# Antibody loops against a Micrococcales helix-turn-helix protein

## The starting interface

The starting design was an antibody Fv that sat on its target, a helix-turn-helix domain-containing protein from Micrococcales, mainly through its heavy-chain loops.

Target: MTDSTITVTAKRWTHGWELHIGSEDVTQVGSLAHADQQIRDYLDTMDPDVDHSQWTINLVPDQGYEEISQARQARREAEAAEALAAQKIRHVVHTMRHSRGYSITDTAALLGISRARVSQLEKGTDDLVA

Starting design: VH: EVQLVESGGGLVQPGGSLRLSCAASGFTSLFPWIHWVRQSPGKGLEWVARIRIDSGISRYADSVKGRFTISADTSKNTAYLQMNSLRAEDTAIYYCSRLRYTRSGLTSYWGQGTLVTVSS VL: DIQMTQSPILLSASVGDRVTITCRASQDISNKLAWYQQRTNGSPRLLIYSASNLGSGVPSRFSGSRSGTDFTLTISSLQPEDEADYYCQQYHGKPWTFGAGTKVEIK

Computed backbone of the complex, before any changes:
Amino acid sequence: MTDSTITVTAKRWTHGWELHIGSEDVTQVGSLAHADQQIRDYLDTMDPDVDHSQWTINLVPDQGYEEISQARQARREAEAAEALAAQKIRHVVHTMRHSRGYSITDTAALLGISRARVSQLEKGTDDLVA
Amino acid sequence: EVQLVESGGGLVQPGGSLRLSCAASGFTSLFPWIHWVRQSPGKGLEWVARIRIDSGISRYADSVKGRFTISADTSKNTAYLQMNSLRAEDTAIYYCSRLRYTRSGLTSYWGQGTLVTVSS
Amino acid sequence: DIQMTQSPILLSASVGDRVTITCRASQDISNKLAWYQQRTNGSPRLLIYSASNLGSGVPSRFSGSRSGTDFTLTISSLQPEDEADYYCQQYHGKPWTFGAGTKVEIK
Repeated sequence: MTDSTITVTAKRWTHGWELHIGSEDVTQVGSLAHADQQIRDYLDTMDPDVDHSQWTINLVPDQGYEEISQARQARREAEAAEALAAQKIRHVVHTMRHSRGYSITDTAALLGISRARVSQLEKGTDDLVA
Repeated sequence: EVQLVESGGGLVQPGGSLRLSCAASGFTSLFPWIHWVRQSPGKGLEWVARIRIDSGISRYADSVKGRFTISADTSKNTAYLQMNSLRAEDTAIYYCSRLRYTRSGLTSYWGQGTLVTVSS
Repeated sequence: DIQMTQSPILLSASVGDRVTITCRASQDISNKLAWYQQRTNGSPRLLIYSASNLGSGVPSRFSGSRSGTDFTLTISSLQPEDEADYYCQQYHGKPWTFGAGTKVEIK
């Protein structure tokens, strides 16, 4: 497996959660808050030549999996769209404020946003997180 | 049910060759590593080689690199250890082994071992 | 290579005794230490992994602990079926290496 992603199915049981990995391996946690570390310990034990510190762990329940998967995908898509929109609006604010010399008030009016928002976007070129 | 069975051991002269087999049943892991470990009176337990059955990725101890080749037949769930240019210090019981996680903890499966004797 | 120094080489004890076996690593290995049991004419059996985690199906009288690079296997109340050789193994650094073993005999 060359990608850095693993999907683990969580099944409720008497003492917490079974973590099912592939068709045969099972481990467990008392709370899903500990699942990521337990799964990384599994990976480090069972696949010894690979650094798993950066692997993505997709924890899914055995019930409602399709609905949760669809909700997670919708959220990822919304987050990506929001990030792109923020990038585009920062570029436009920079152009209006610095290339064209428009005031904060006029920039806000043209973009349909508050003066405070224009000021925030103008200051936040280092807020564009890579 | 998971079982490991080694075969192919025997008596061979220095410079000779042997091929060991490790037949594994019930093998379905996402990380299907099979390990060879040998045990001798002089060196105790020593890891020899491992192969990931699904990909063929393999690793070797320095003491056997270039002389031993590990391979797998996924249709038979079997790993093979081809041992060439055998030396007296290769005399050992050879085990294959694998790991499995269960709800009650980690376990290891080992075969019964196959004896390799390298003697002039 | 990481050397694993195991002691004692031979331990003789009575049923019911508390038995302690130690293993010292030549360098830091984190908690990446396993203990194996091997009965006469048997194959190794995993007892402890990650220094202190009990293997599947292993009786609770077995336990493991770590202090720095010193690792301990304890049998709280020795039973007749515990007569065996015991090995530590590190799996932190390549190559993976084993201790020389401790023979536990019942008096």

Structures and outcomes here came from computation, and no affinity was measured. Binder residues are marked HC (heavy chain) or LC (light chain) and numbered sequentially along each chain; unmarked residues belong to the target.

HC Leu30 and HC Phe31 lay against a largely hydrophobic patch that included Ile6, Ile21, Tyr42, Leu43 and Met46. HC Tyr101 and HC Thr102 made backbone hydrogen bonds with the strand residue Val26, while heavy-chain arginines formed salt bridges with Glu18, Glu24, Asp47 and Asp49. Each design was built on, and compared with, the best one so far, called the template.

## The hydrophobic patch and its borders

The design with tryptophan in place of HC Phe31 and valine in place of HC Leu106 was a weaker predicted binder than the template. HC Trp31 kept the phenylalanine's contacts, reached Ile6 and hydrogen-bonded to Asp47. HC Val106 lost the leucine's faint contact with Thr45 and Met46, and HC Arg103 left Gln28. These shifts did not clearly explain the decline.

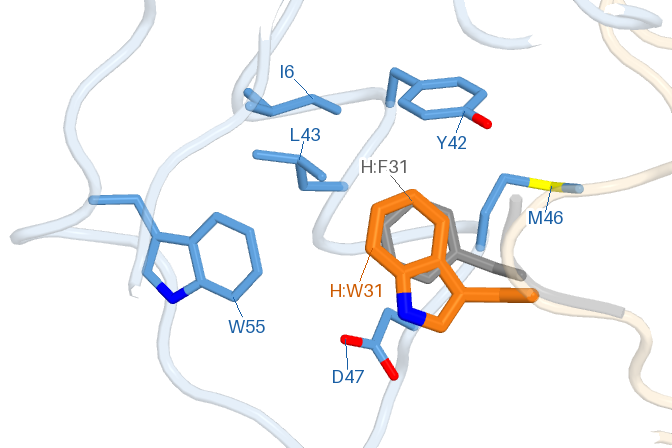
Tryptophan in place of HC Phe31 beside Ile6, Tyr42, Met46 and Asp47, with the old side chain gray, the new one orange and target residues blue. Throughout, dashed lines are the polar contacts of just the one model drawn; the text counts only contacts that most of the models share.

Adding phenylalanine in place of HC Arg100 and lysine in place of HC Leu106 was expected to make binding far weaker. No reliable complex was obtained. Both original residues had only grazed the target, although the arginine's charge may have mattered near Glu24 and Asp25.

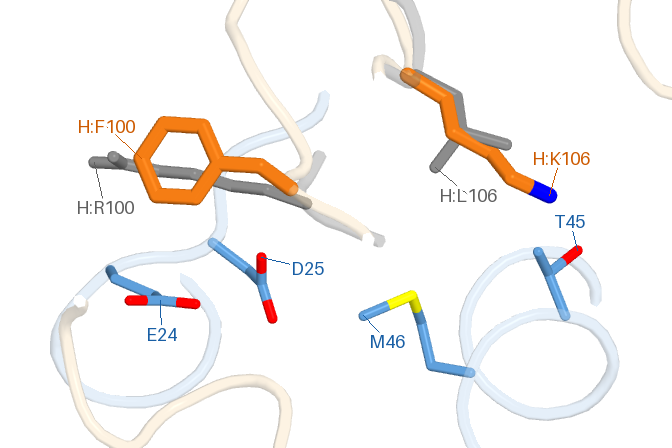
Phenylalanine in place of HC Arg100 and lysine in place of HC Leu106, laid onto the earlier pose near Glu24, Asp25, Thr45 and Met46.

With tyrosine in place of HC Trp33, asparagine in place of HC Arg59 and isoleucine in place of HC Tyr101, the Fv became a much weaker predicted binder. Its position on the target was uncertain. The swaps removed an indole that had rested on Pro48, a charge paired with Asp49, and a ring spanning Asp25, Tyr42, Thr45 and Met46; any could have contributed.

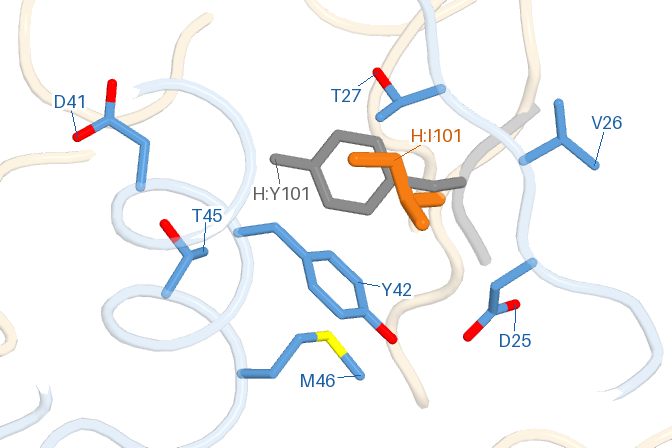
Isoleucine in place of HC Tyr101 near Asp25, Val26, Tyr42, Thr45 and Met46.

For isoleucine in place of both HC Leu30 and HC Trp33, with tyrosine in place of LC Lys94, the computed verdict was impaired binding. HC Ile30 kept Ile6 and Ile21 but lost Gly22, and HC Ile33 met Asp47 instead of Pro48. LC Tyr94 lay against Pro48 and Asp49, which the lysine had only brushed. Losing the broad indole, or a positive charge beside Asp49, may have outweighed that gain.

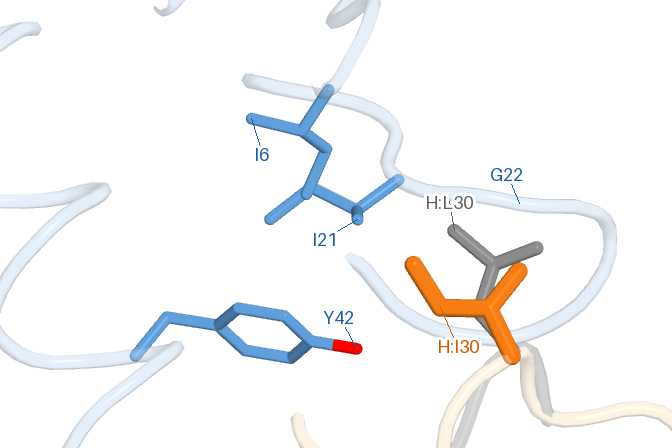
Isoleucine in place of HC Leu30 beside Ile6, Ile21, Gly22 and Tyr42.

## The acidic loops and adjoining strands

The design with asparagine in place of HC Thr28, methionine in place of HC Phe31 and arginine in place of LC Lys94 was predicted to bind better. It became the template. LC Arg94 formed a salt bridge with Asp49 that the lysine had not, and HC Arg50 gained one with Asp47. HC Asn28 kept the backbone bonds to Ser23 and Glu24 but lost the side-chain bond to Glu24. HC Met31 touched only Asp47, so charge pairing seemed a likelier source of improvement than hydrophobic packing.

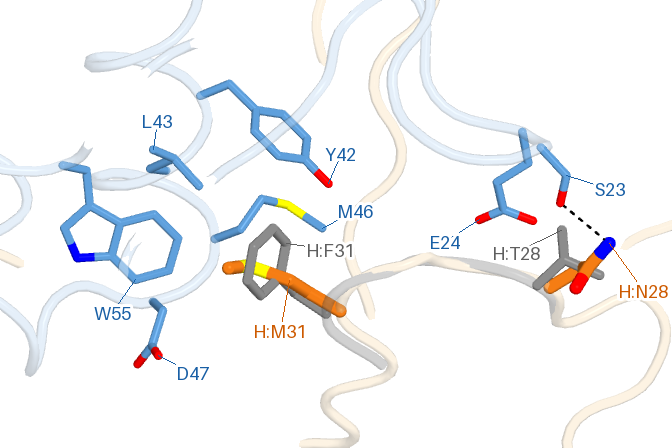
Asparagine in place of HC Thr28 and methionine in place of HC Phe31 near Ser23, Glu24, Met46 and Asp47.

Next to this template, a design with isoleucine in place of HC Trp33, glycine in place of HC Leu99 and lysine in place of HC Arg103 had far worse predicted binding. HC Ile33 still touched Asp47, but HC Gly99 had no side chain to cover Met46. HC Lys103 kept the Glu18 salt bridge and met Val26, while losing the packing against Trp13 and Gln28. Reduced side-chain coverage was a plausible cause.

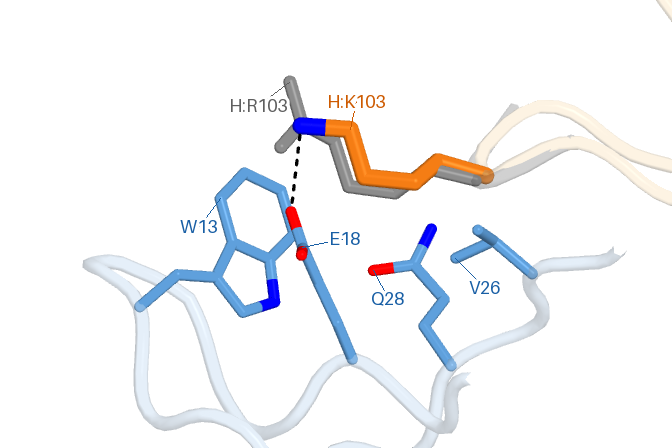
Lysine in place of HC Arg103 near Trp13, Glu18, Val26 and Gln28.

The design carrying phenylalanine in place of HC Arg50, tyrosine in place of HC Arg100 and glycine in place of LC Ser50 was a far weaker predicted binder. It could not be placed with confidence. HC Arg50 had bridged both Asp47 and Asp49, which a neutral ring could not do, making that swap the main suspect. The other two residues had made only marginal contacts.

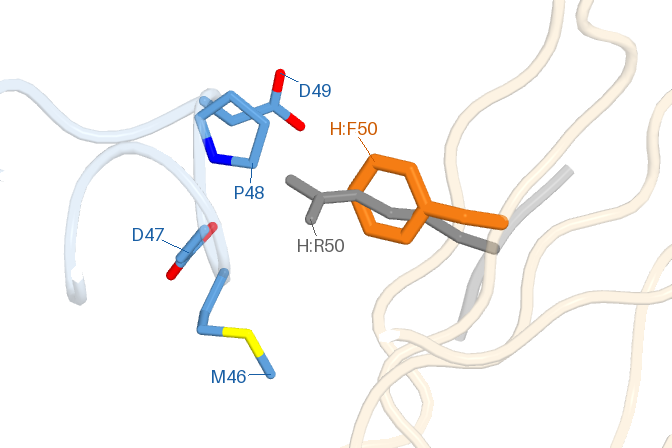
Phenylalanine in place of HC Arg50 near Met46, Asp47, Pro48 and Asp49.

Introducing threonine in place of HC Asn28, isoleucine in place of HC Trp33 and aspartate in place of HC Thr102 was expected to weaken binding. All three positions kept their contacts, which left the result unexplained. The aspartate may have been unfavorable so near an acidic surface, and the indole was again absent.

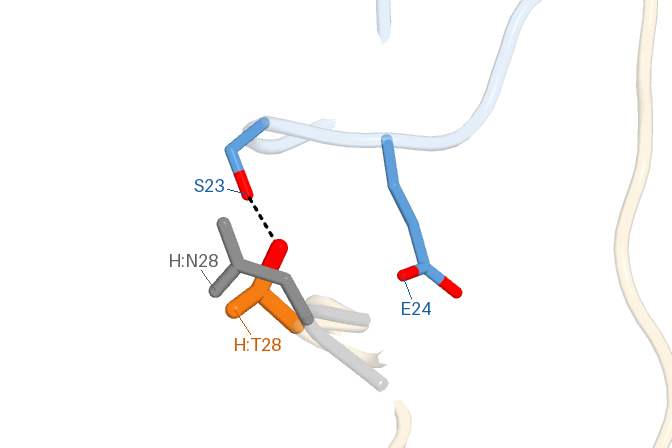
Threonine in place of HC Asn28 beside Ser23 and Glu24.

Once it carried threonine in place of HC Asn28, lysine in place of HC Arg103 and leucine in place of LC Lys32, the Fv became a much weaker predicted binder. No dependable pose emerged. Leucine could not maintain LC Lys32's salt bridge with Asp44, and HC Lys103 lacked the flat guanidinium group suited to packing beside Trp13. Threonine at HC 28 had previously preserved the bonds to Ser23 and Glu24.

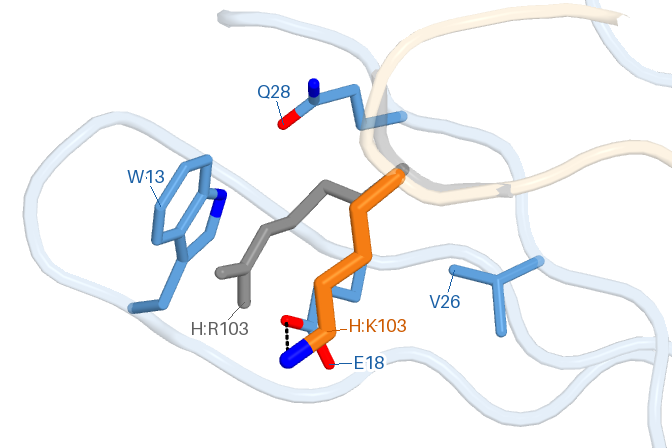
Lysine in place of HC Arg103 with Trp13, Glu18, Val26 and Gln28.

## CDR-H1, CDR-H3 and their neighbors

For serine in place of HC Gly26 and isoleucine in place of HC Leu30, the computed verdict was improved binding. Both swaps entered the template. HC Ile30 reached Ile6 and Ile21, whereas the leucine had by then touched only Ile6. HC Ser26 made no lasting contact, and HC Arg100 gained a bond to the Glu24 backbone. Better hydrophobic fit may have helped, although HC Ile30 had also appeared in a weaker design with different accompanying swaps.

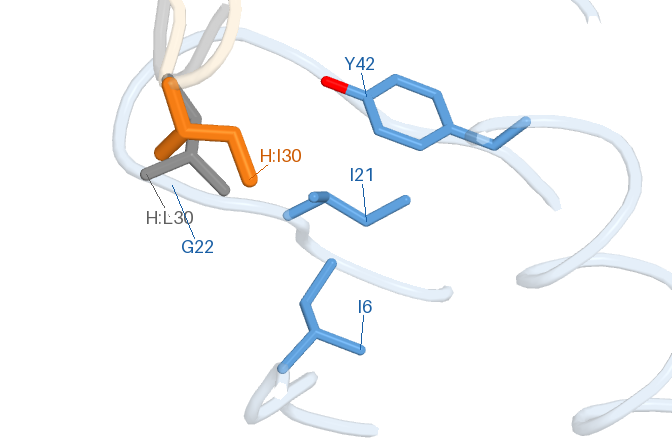
Isoleucine in place of HC Leu30 with Ile6, Ile21, Gly22 and Tyr42.

The design with glycine in place of HC Ser29 and arginine in place of HC Tyr101 was predicted to bind far worse. Its pose was unreliable. The serine had touched Glu24 and hydrogen-bonded to Asp25, while the tyrosine had bonded to Thr45 and packed between strand and helix. Despite the nearby acids, a flexible cation was probably a poor substitute for that ring.

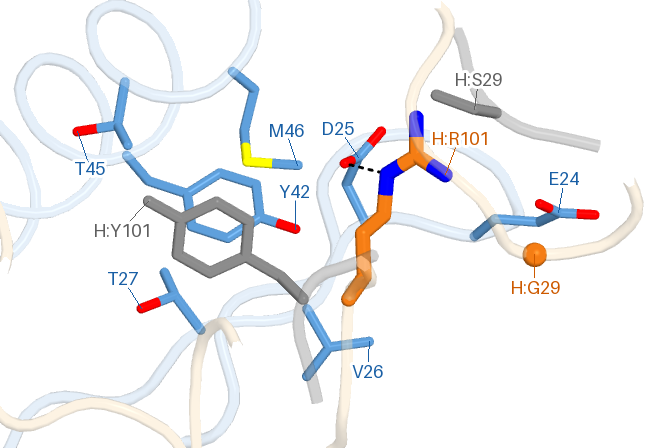
Glycine in place of HC Ser29 and arginine in place of HC Tyr101 near Glu24, Asp25, Tyr42 and Met46.

Next to the template, a design with threonine in place of HC Ser55, tyrosine in place of HC Thr102 and arginine in place of HC Thr107 had better predicted binding. All three swaps were carried forward. HC Tyr102 kept the backbone pairing with Val26, the other two positions remained out of steady contact, and HC Arg100 newly packed against Glu24. The contacts explained little; added positive charge or a steadier loop may have helped.

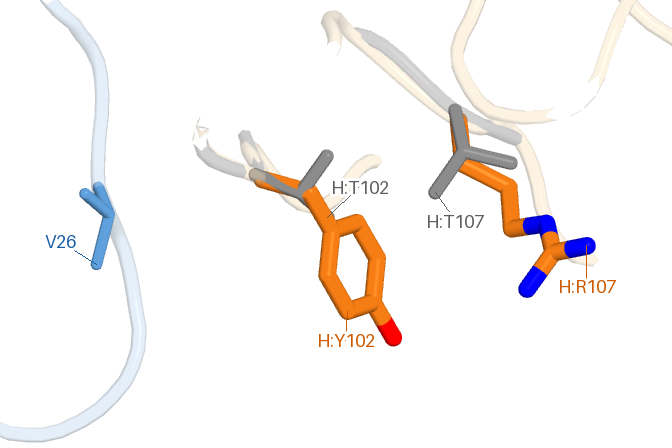
Tyrosine in place of HC Thr102 and arginine in place of HC Thr107, shown with Val26.

The design with valine in place of HC Leu99 and lysine in place of both HC Arg103 and HC Leu106 was a weaker predicted binder. HC Val99 still met Met46, HC Lys103 kept the arginine's contacts, and HC Lys106 packed more firmly on Thr45. However, HC Tyr101 lost its Thr45 hydrogen bond and HC Met31 left Asp47, suggesting a less favorable seating.

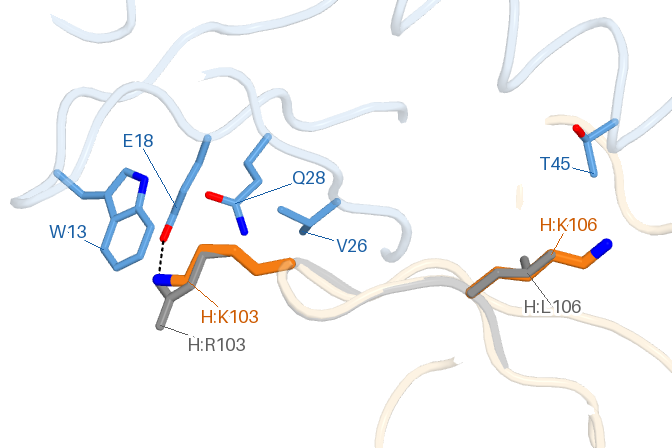
Lysine in place of HC Arg103 and of HC Leu106 near Trp13, Glu18, Gln28 and Thr45.

Adding glycine in place of HC Arg59, tryptophan in place of HC Leu99 and aspartate in place of HC Tyr102 was expected to make binding weaker. HC Trp99 reached Thr45 as well as Met46, but HC Tyr101 stopped packing against Asp25. HC Asp102 still paired with Val26, while HC Gly59 lost a faint Asp49 contact. Crowding or a more negative binder could have been responsible.

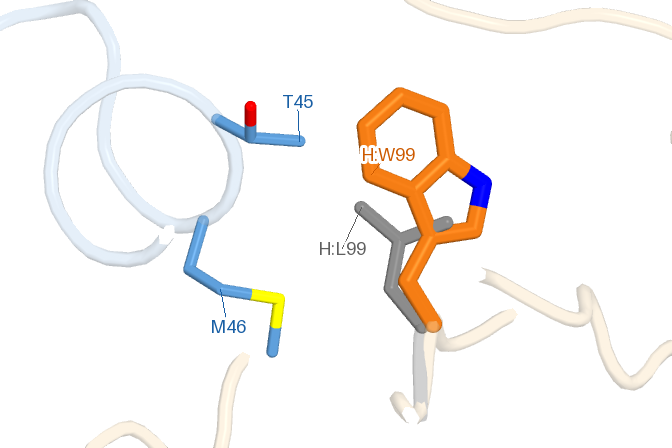
Tryptophan in place of HC Leu99 beside Thr45 and Met46.

## The resulting interface

The best design overall was the template that acquired HC Thr55, HC Tyr102 and HC Arg107. It also retained HC Ser26, HC Asn28, HC Ile30, HC Met31 and LC Arg94. Its modelled interface was confident, and its predicted binding was far better than the starting design's.

Final design: VH: EVQLVESGGGLVQPGGSLRLSCAASSFNSIMPWIHWVRQSPGKGLEWVARIRIDTGISRYADSVKGRFTISADTSKNTAYLQMNSLRAEDTAIYYCSRLRYYRSGLRSYWGQGTLVTVSS VL: DIQMTQSPILLSASVGDRVTITCRASQDISNKLAWYQQRTNGSPRLLIYSASNLGSGVPSRFSGSRSGTDFTLTISSLQPEDEADYYCQQYHGRPWTFGAGTKVEIK

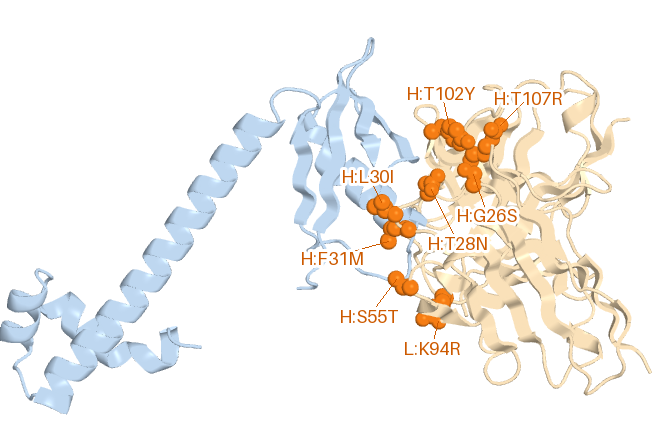
The whole final complex, with the target pale blue, the binder pale orange and side chains that differ from the start as orange spheres.

Because swaps always came in groups, preferences at single positions remained inferences. The predictions favored arginines facing the target's acids: HC 50 at Asp47 and Asp49, LC 94 at Asp49, HC 98 and HC 100 at Glu24, and HC 103 at Glu18 beside Trp13. They also favored backbone bonding from HC 28 to Ser23 and Glu24, and from HC 101 and HC 102 to Val26.

The preferred packing came from HC Tyr101 across Tyr42, Thr45 and Met46, HC Leu99 on Met46, and HC Trp33 at Asp47. Medium-sized hydrophobic side chains suited HC 30, against Ile6 and Ile21, and HC 31, against Leu43 and Met46. The predictions argued against aromatic rings at HC 50 or HC 100, aspartate at HC 102, lysine at HC 103, and replacing HC Trp33, HC Leu99 or HC Tyr101.